# A minibinder against a Sphingomonadales RNA-binding protein

The binder covered a surface of β-strands and neighbouring loops on an RNA-binding protein from Sphingomonadales, where hydrophobic side chains lay among basic ones. The 89-residue minibinder met it mainly through helix 4, with further contacts from helices 1 and 3.

Target sequence, possibly a single domain of the protein: MRVDKFLWFTRLTKTRAMAQAVAAGGHMRIDGRVIDRAHINVAPGNVLSFPLHDRVRVIRIEALPVRRGPAPEARACYSDLSPPPVDGGLAGT

Starting binder: QKYKILINQLNRFVKMLRKRGMSRPARKFKKLKRRLKRLVRKGRRDKSMRKLLKKLETSLMKFVEKIGSERLKAAANQIMTTIDILLKQ

Predicted starting complex, target first:
């Protein structure tokens, strides 16, 4: 399944145009490898990292959607792997 | 500022490594984080900064190849994507 279609069907992006821009923008990694083409295929088990809404999202694909369905159906297709917030702000040693 | 985001991501990554008892990787990435903070404080946005960011990215890629933890891989990939954005500028 094309990665841009996956982003759109799973409602990770609100529009297909945004999905194409995210996938082709040169900042998406699939399993750690940078891609720059929106039509690269993805499969269950792939880990995507990409910028969205001023954040870097990291997700694992759990299933490929067959349509742009309701939000619960879409959310079942991936797991959010984003790390938890930094404890205590910027006080790292 | 995107460098503050990167520093915060590295802080979290080092804490994750320490919680898992991975002291050597934790010290390595803490040292790289401190070098980054020094360059940011000095206002250095030049070739030295780009070299450090590329070294950090290479070190993260090598680390990801050696570990099985999905959560550590995800944290490393997030940092690398942030670095890719910074290097485009």

All structures and binding effects described here, however plausible, were computed rather than measured. Each step mutated the running best and was compared with it.

## Along helix 4

The first mutation evaluated was Ile85→Ala, and the resulting binder was predicted to be far looser than the starting design. Ile85, on helix 4, had packed against target His27 and Pro51. No reliable pose emerged with alanine, which was probably too small to fill that space.

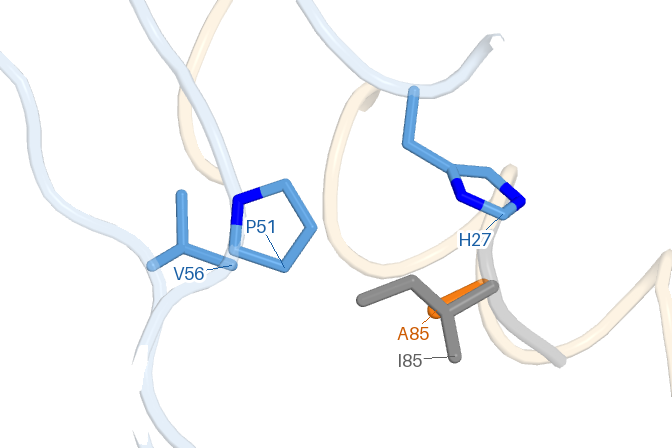
Ile85→Ala near target His27, Pro51 and Val56, with the old side chain in gray, the new one in orange and target residues in blue. Each close-up shows one of several predicted models, with close polar atoms joined by dashes; the description keeps to bonds found in a majority of the models.

In the Lys88→Asp variant, modelled binding was far stronger. Lysine had only rested against target His27, whereas aspartate kept that contact and added a hydrogen bond. A carboxylate plausibly suited both the histidine and the basic surface around it. This variant became the running best.

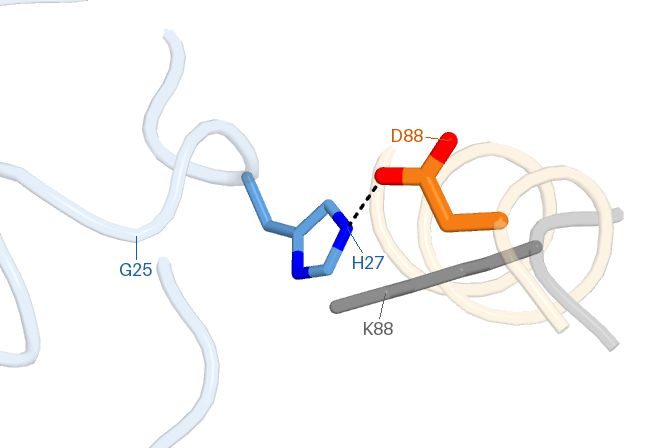
Lys88→Asp beside target Gly25 and His27.

The Glu70→Arg variant was predicted to bind much worse. Glu70, at the other end of helix 4, had formed a salt bridge with target Arg60 and touched Leu81. Arginine put a positive charge beside Arg60, presumably turning attraction into repulsion, and binder Ala74 lost contact with target Val58.

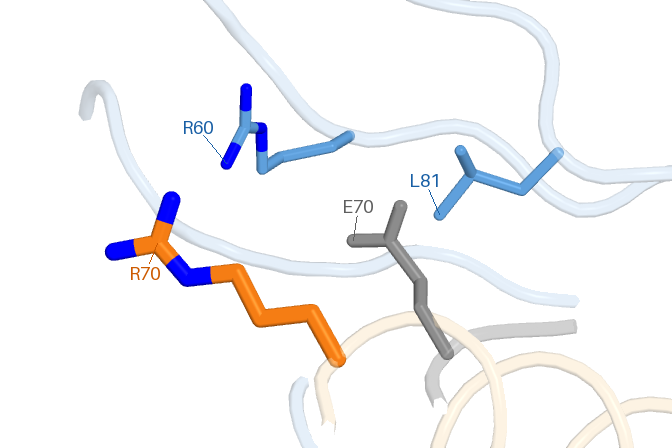
Glu70→Arg with target Arg60 and Leu81.

For Ile85→Val, expected binding was on par with the running best's, and isoleucine was retained. Valine still packed against target His27 and Pro51, suggesting that a slightly smaller β-branched side chain was enough.

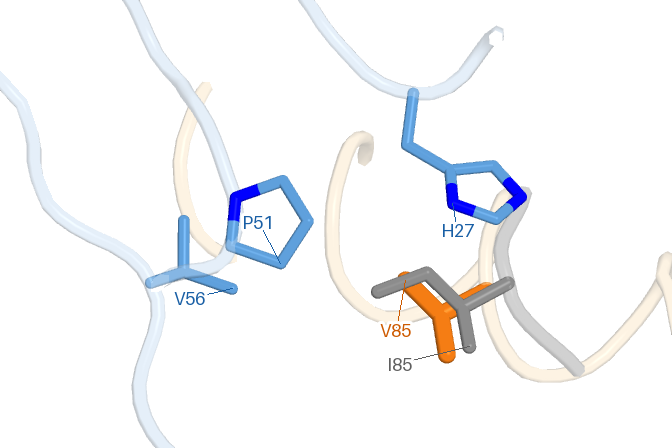
Ile85→Val with target His27, Pro51 and Val56.

For Thr81→Tyr, the computed verdict was a large loss. Thr81, midway along the binding face of helix 4, had hydrogen-bonded to target Ser49 while nestling against Phe50 and Val56. The variant could not be placed with confidence, probably because the ring was too bulky for this close fit.

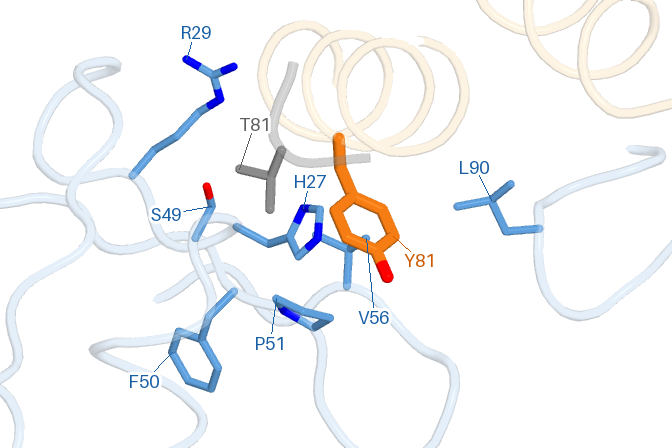
Thr81→Tyr among target His27, Ser49, Phe50, Pro51 and Val56.

## Opposite target His27 and Arg29

With Asp84→Tyr, predicted binding moved sharply downward. Asp84, one helical turn beyond Thr81, had made a salt bridge with target Arg29. The tyrosine variant had no dependable pose, so steric crowding could only be suspected.

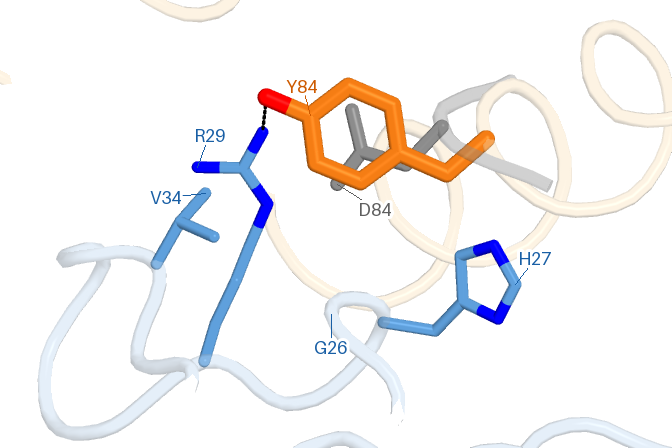
Asp84→Tyr near target His27, Arg29 and Val34.

Next evaluated was Asp84→Glu, which gave a far looser binder in the model. Glutamate preserved the salt bridge with target Arg29, so the contacts did not explain the loss. Together with the tyrosine result, it suggested that longer side chains fitted poorly here.

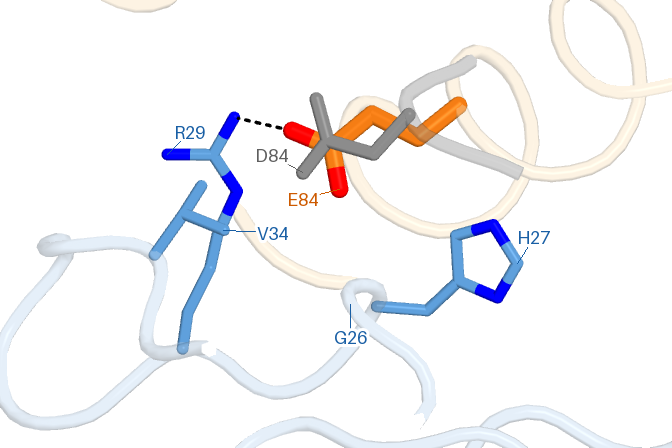
Asp84→Glu near target His27, Arg29 and Val34.

In the Ile85→Phe variant, predicted binding was much weaker than in the running best. The ring only grazed target His27 and lost Pro51, while binder Ala74 came away from target Val58. This site appeared to need a medium-sized aliphatic group, with alanine too small and phenylalanine too large.

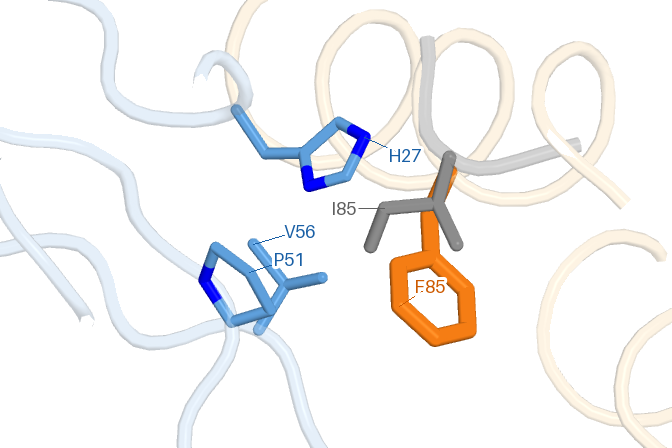
Ile85→Phe with target His27, Pro51 and Val56.

The Asp84→Thr variant was predicted to bind about as well as the running best and was not adopted at this step. Threonine exchanged the salt bridge for a hydrogen bond to target Arg29 and added packing against His27. A short polar side chain therefore seemed to matter more than charge.

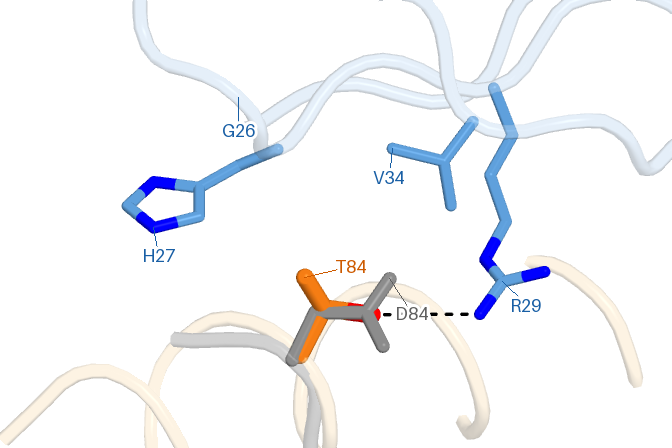
Asp84→Thr near target His27, Arg29 and Val34.

## Around target Val58, Arg60 and Pro83

For Glu70→Tyr, binding was expected to be weaker than the running best's. Tyrosine lay against target Arg60 and Leu81 but could not form the salt bridge. Binder Asn77 gained hydrogen bonds to target Gly32 and Ser49, and binder Ala74 lost target Val58. The new contacts apparently did not make up for the missing charge pair.

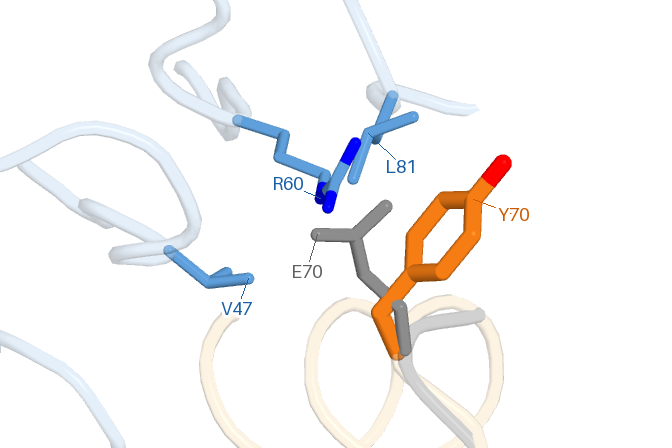
Glu70→Tyr with target Val47, Arg60 and Leu81, the old binder superimposed on the new pose.

The modelled verdict on Ala74→Phe was a heavy loss. Ala74, on helix 4, had sat against target Val58 and Leu81. Phenylalanine touched both and also reached Val47, but binder Glu70 lost its contact with target Leu81. The ring may have wedged the helix out of its preferred position.

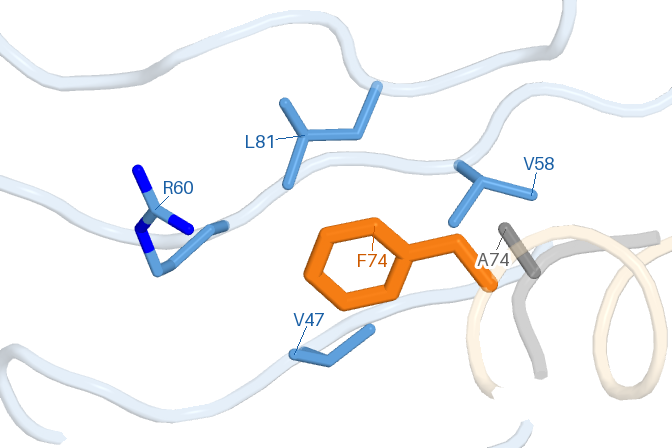
Ala74→Phe among target Val47, Val58, Arg60 and Leu81.

When Glu70→Ala and Ala74→Ser were combined, predicted binding fell steeply, and no trustworthy pose remained. The pair removed the carboxylate facing target Arg60 and introduced a hydroxyl where alanine had met Val58 and Leu81. Either could have been costly, and their effects could not be separated.

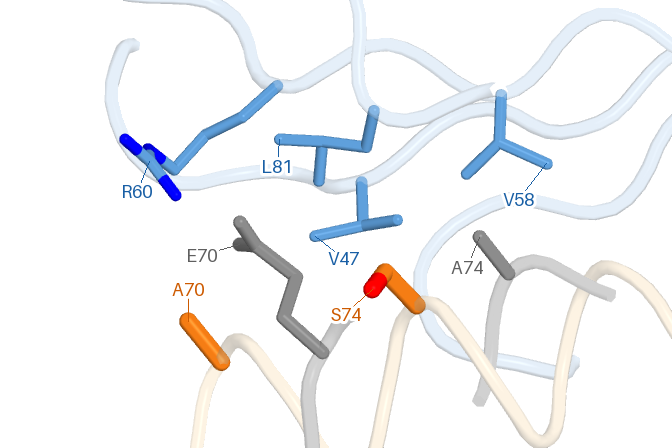
Glu70→Ala and Ala74→Ser near target Val47, Val58, Arg60 and Leu81.

Evaluation of Ala75→Tyr gave a tighter predicted binder, which became the running best. Ala75, on helix 4, had made no consistent target contact, whereas tyrosine reached target Pro83, and aromatic rings often pack well on proline. Binder Asn8 and Gln9 also gained contact with target Val86, and binder Gln78 moved its hydrogen bond from the backbone of target Val56 to that of Pro83. Binder Arg12 and Ala74 lost packing on target Pro83 and Val58, respectively.

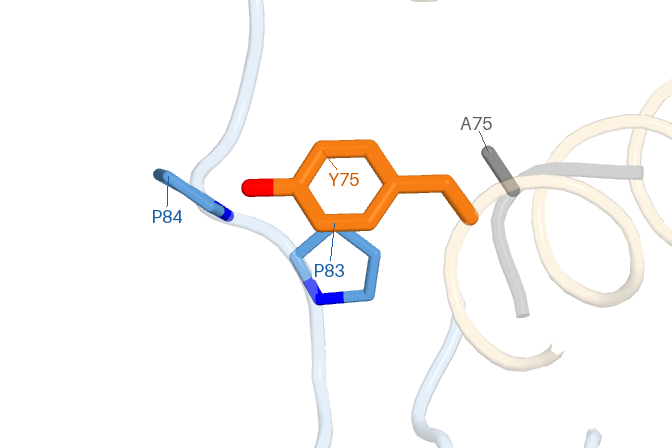
Ala75→Tyr beside target Pro83 and Pro84.

## Helices 2 and 3 and the Arg29 site

In the variant combining Glu57→Asp and Asp84→Thr, computed binding was stronger, and both mutations were carried forward. Asp57, on helix 3, kept the salt bridge with target Arg29, while Thr84 hydrogen-bonded to Arg29 and packed against His27 and Val34. The backbone of binder Met80 also bonded to that arginine, and binder Asn77 reached target Val58. Asp84→Thr had been neutral in an earlier background, but Glu57→Asp was never tried alone, so neither could be given sole credit.

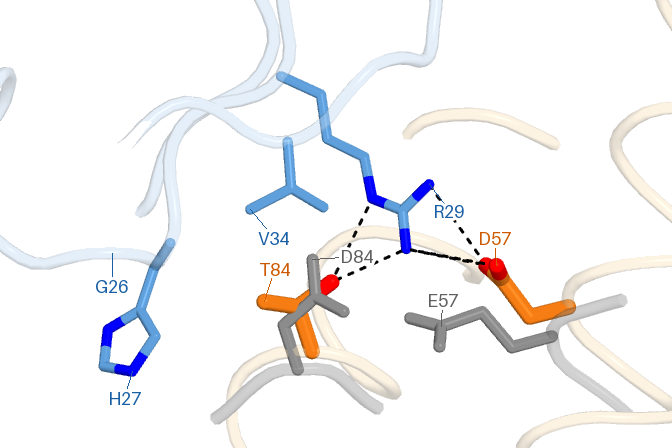
Glu57→Asp and Asp84→Thr with target His27, Arg29 and Val34.

The Lys33→Arg variant was predicted to bind about the same and was not kept. Neither side chain at this helix 2 position made lasting contact with the target, consistent with the lack of effect.

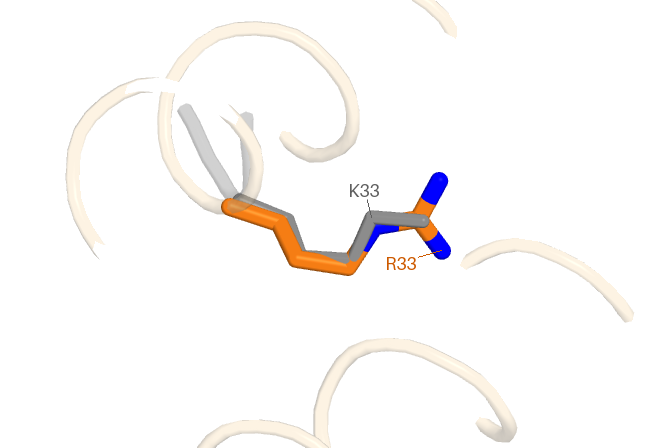
Lys33→Arg, with no target residue near enough to be drawn.

## Helix 1 and the middle of helix 4

For Ile5→Val, expected binding matched the running best's, and isoleucine stayed. Ile5, on helix 1, had only brushed Val86 and Gly88 in the target's C-terminal loop. Valine packed against both, but the closer contact brought no evident benefit.

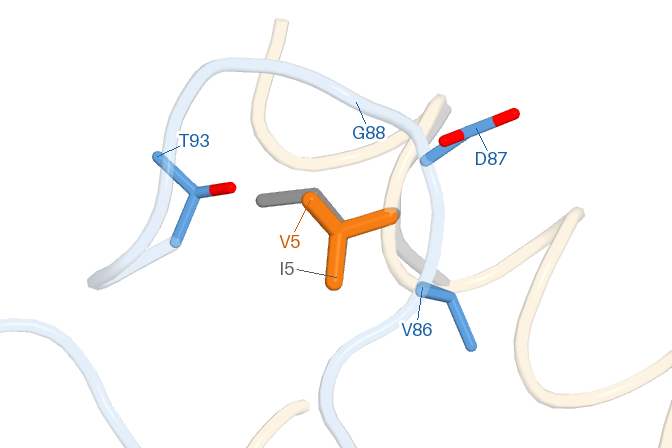
Ile5→Val beside target Val86, Asp87 and Gly88.

The predicted verdict on Asn77→Leu was a gain, making this variant the running best. Both side chains at this helix 4 position packed against target Val58, but leucine probably suited that nonpolar neighbour better than an amide did. Elsewhere, binder Ile5 gained packing on target Gly88 and Gly89, binder Gln78 hydrogen-bonded to the backbone of target Pro84, and binder Thr84 lost target Val34.

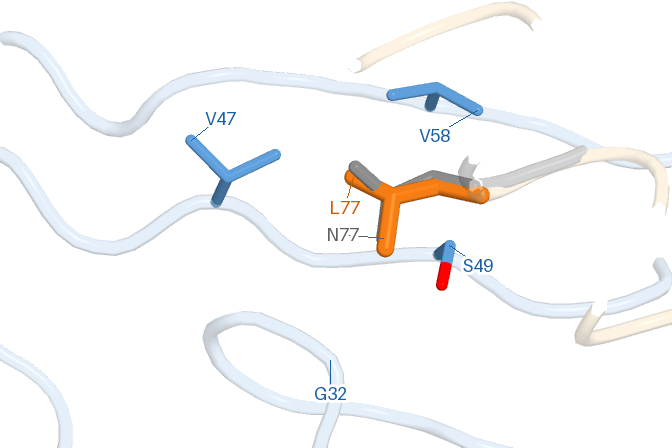
Asn77→Leu among target Gly32, Val47, Ser49 and Val58.

With Ile5→Val in this new background, predicted binding moved in neither direction, and isoleucine was retained. Ile5 had by then packed against target Val86, Gly88, Gly89 and Leu90. Valine kept only Val86, while binder Ala74 gained target Pro83. The extra loop contacts thus seemed to contribute little.

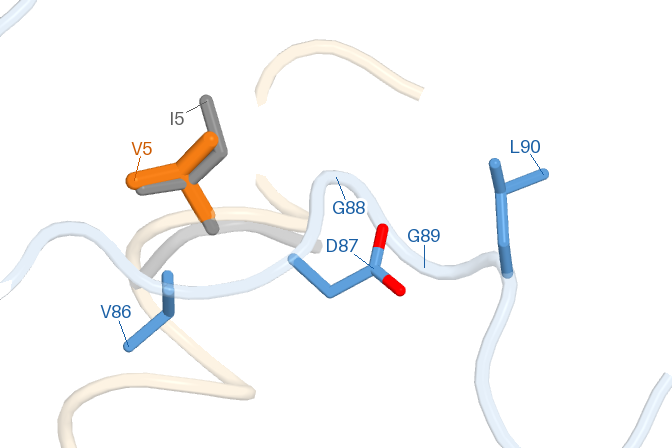
Ile5→Val along target Val86, Gly88, Gly89 and Leu90.

## The resulting complex

The best design overall carried Glu57→Asp, Ala75→Tyr, Asn77→Leu, Asp84→Thr and Lys88→Asp. It was predicted to bind far better than the starting design, with a confidently modelled interface.

Final binder: QKYKILINQLNRFVKMLRKRGMSRPARKFKKLKRRLKRLVRKGRRDKSMRKLLKKLDTSLMKFVEKIGSERLKAYALQIMTTITILLDQ

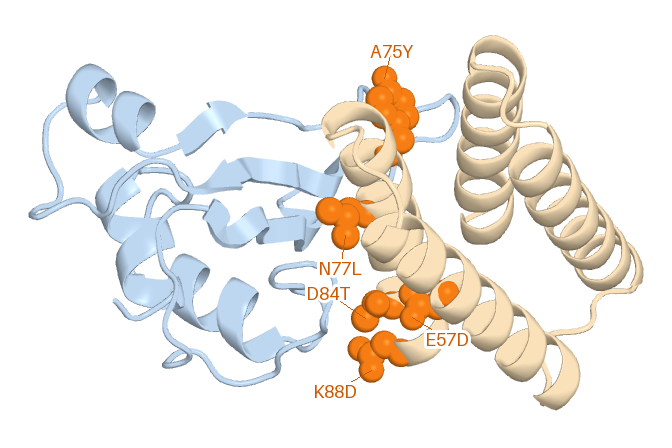
The whole final complex, with the target in pale blue, the binder in pale orange and side chains that differ from the start as orange spheres.

## What the target wants from a binder

The predictions favored a closely fitted helix 4 and acidic groups facing the target's basic residues: binder Glu70 opposite target Arg60, Asp88 opposite His27 and, from helix 3, Asp57 opposite Arg29. Between the ends of helix 4, they favored a small alanine at binder position 74, threonine at 81 for target Ser49, a short polar aspartate or threonine at 84, and isoleucine or valine at 85 against target His27 and Pro51. Larger hydrophobic groups helped at two binder positions, with Tyr75 on target Pro83 and Leu77 on target Val58. Conservative mutations at binder positions 5 and 33 made little difference.

The predictions argued against aromatic rings at binder positions 70, 74, 81, 84 and 85, a positive charge at 70 or 88, glutamate at 84 and alanine at 85. On this surface, the size and fit of a side chain appeared to matter as much as its chemistry.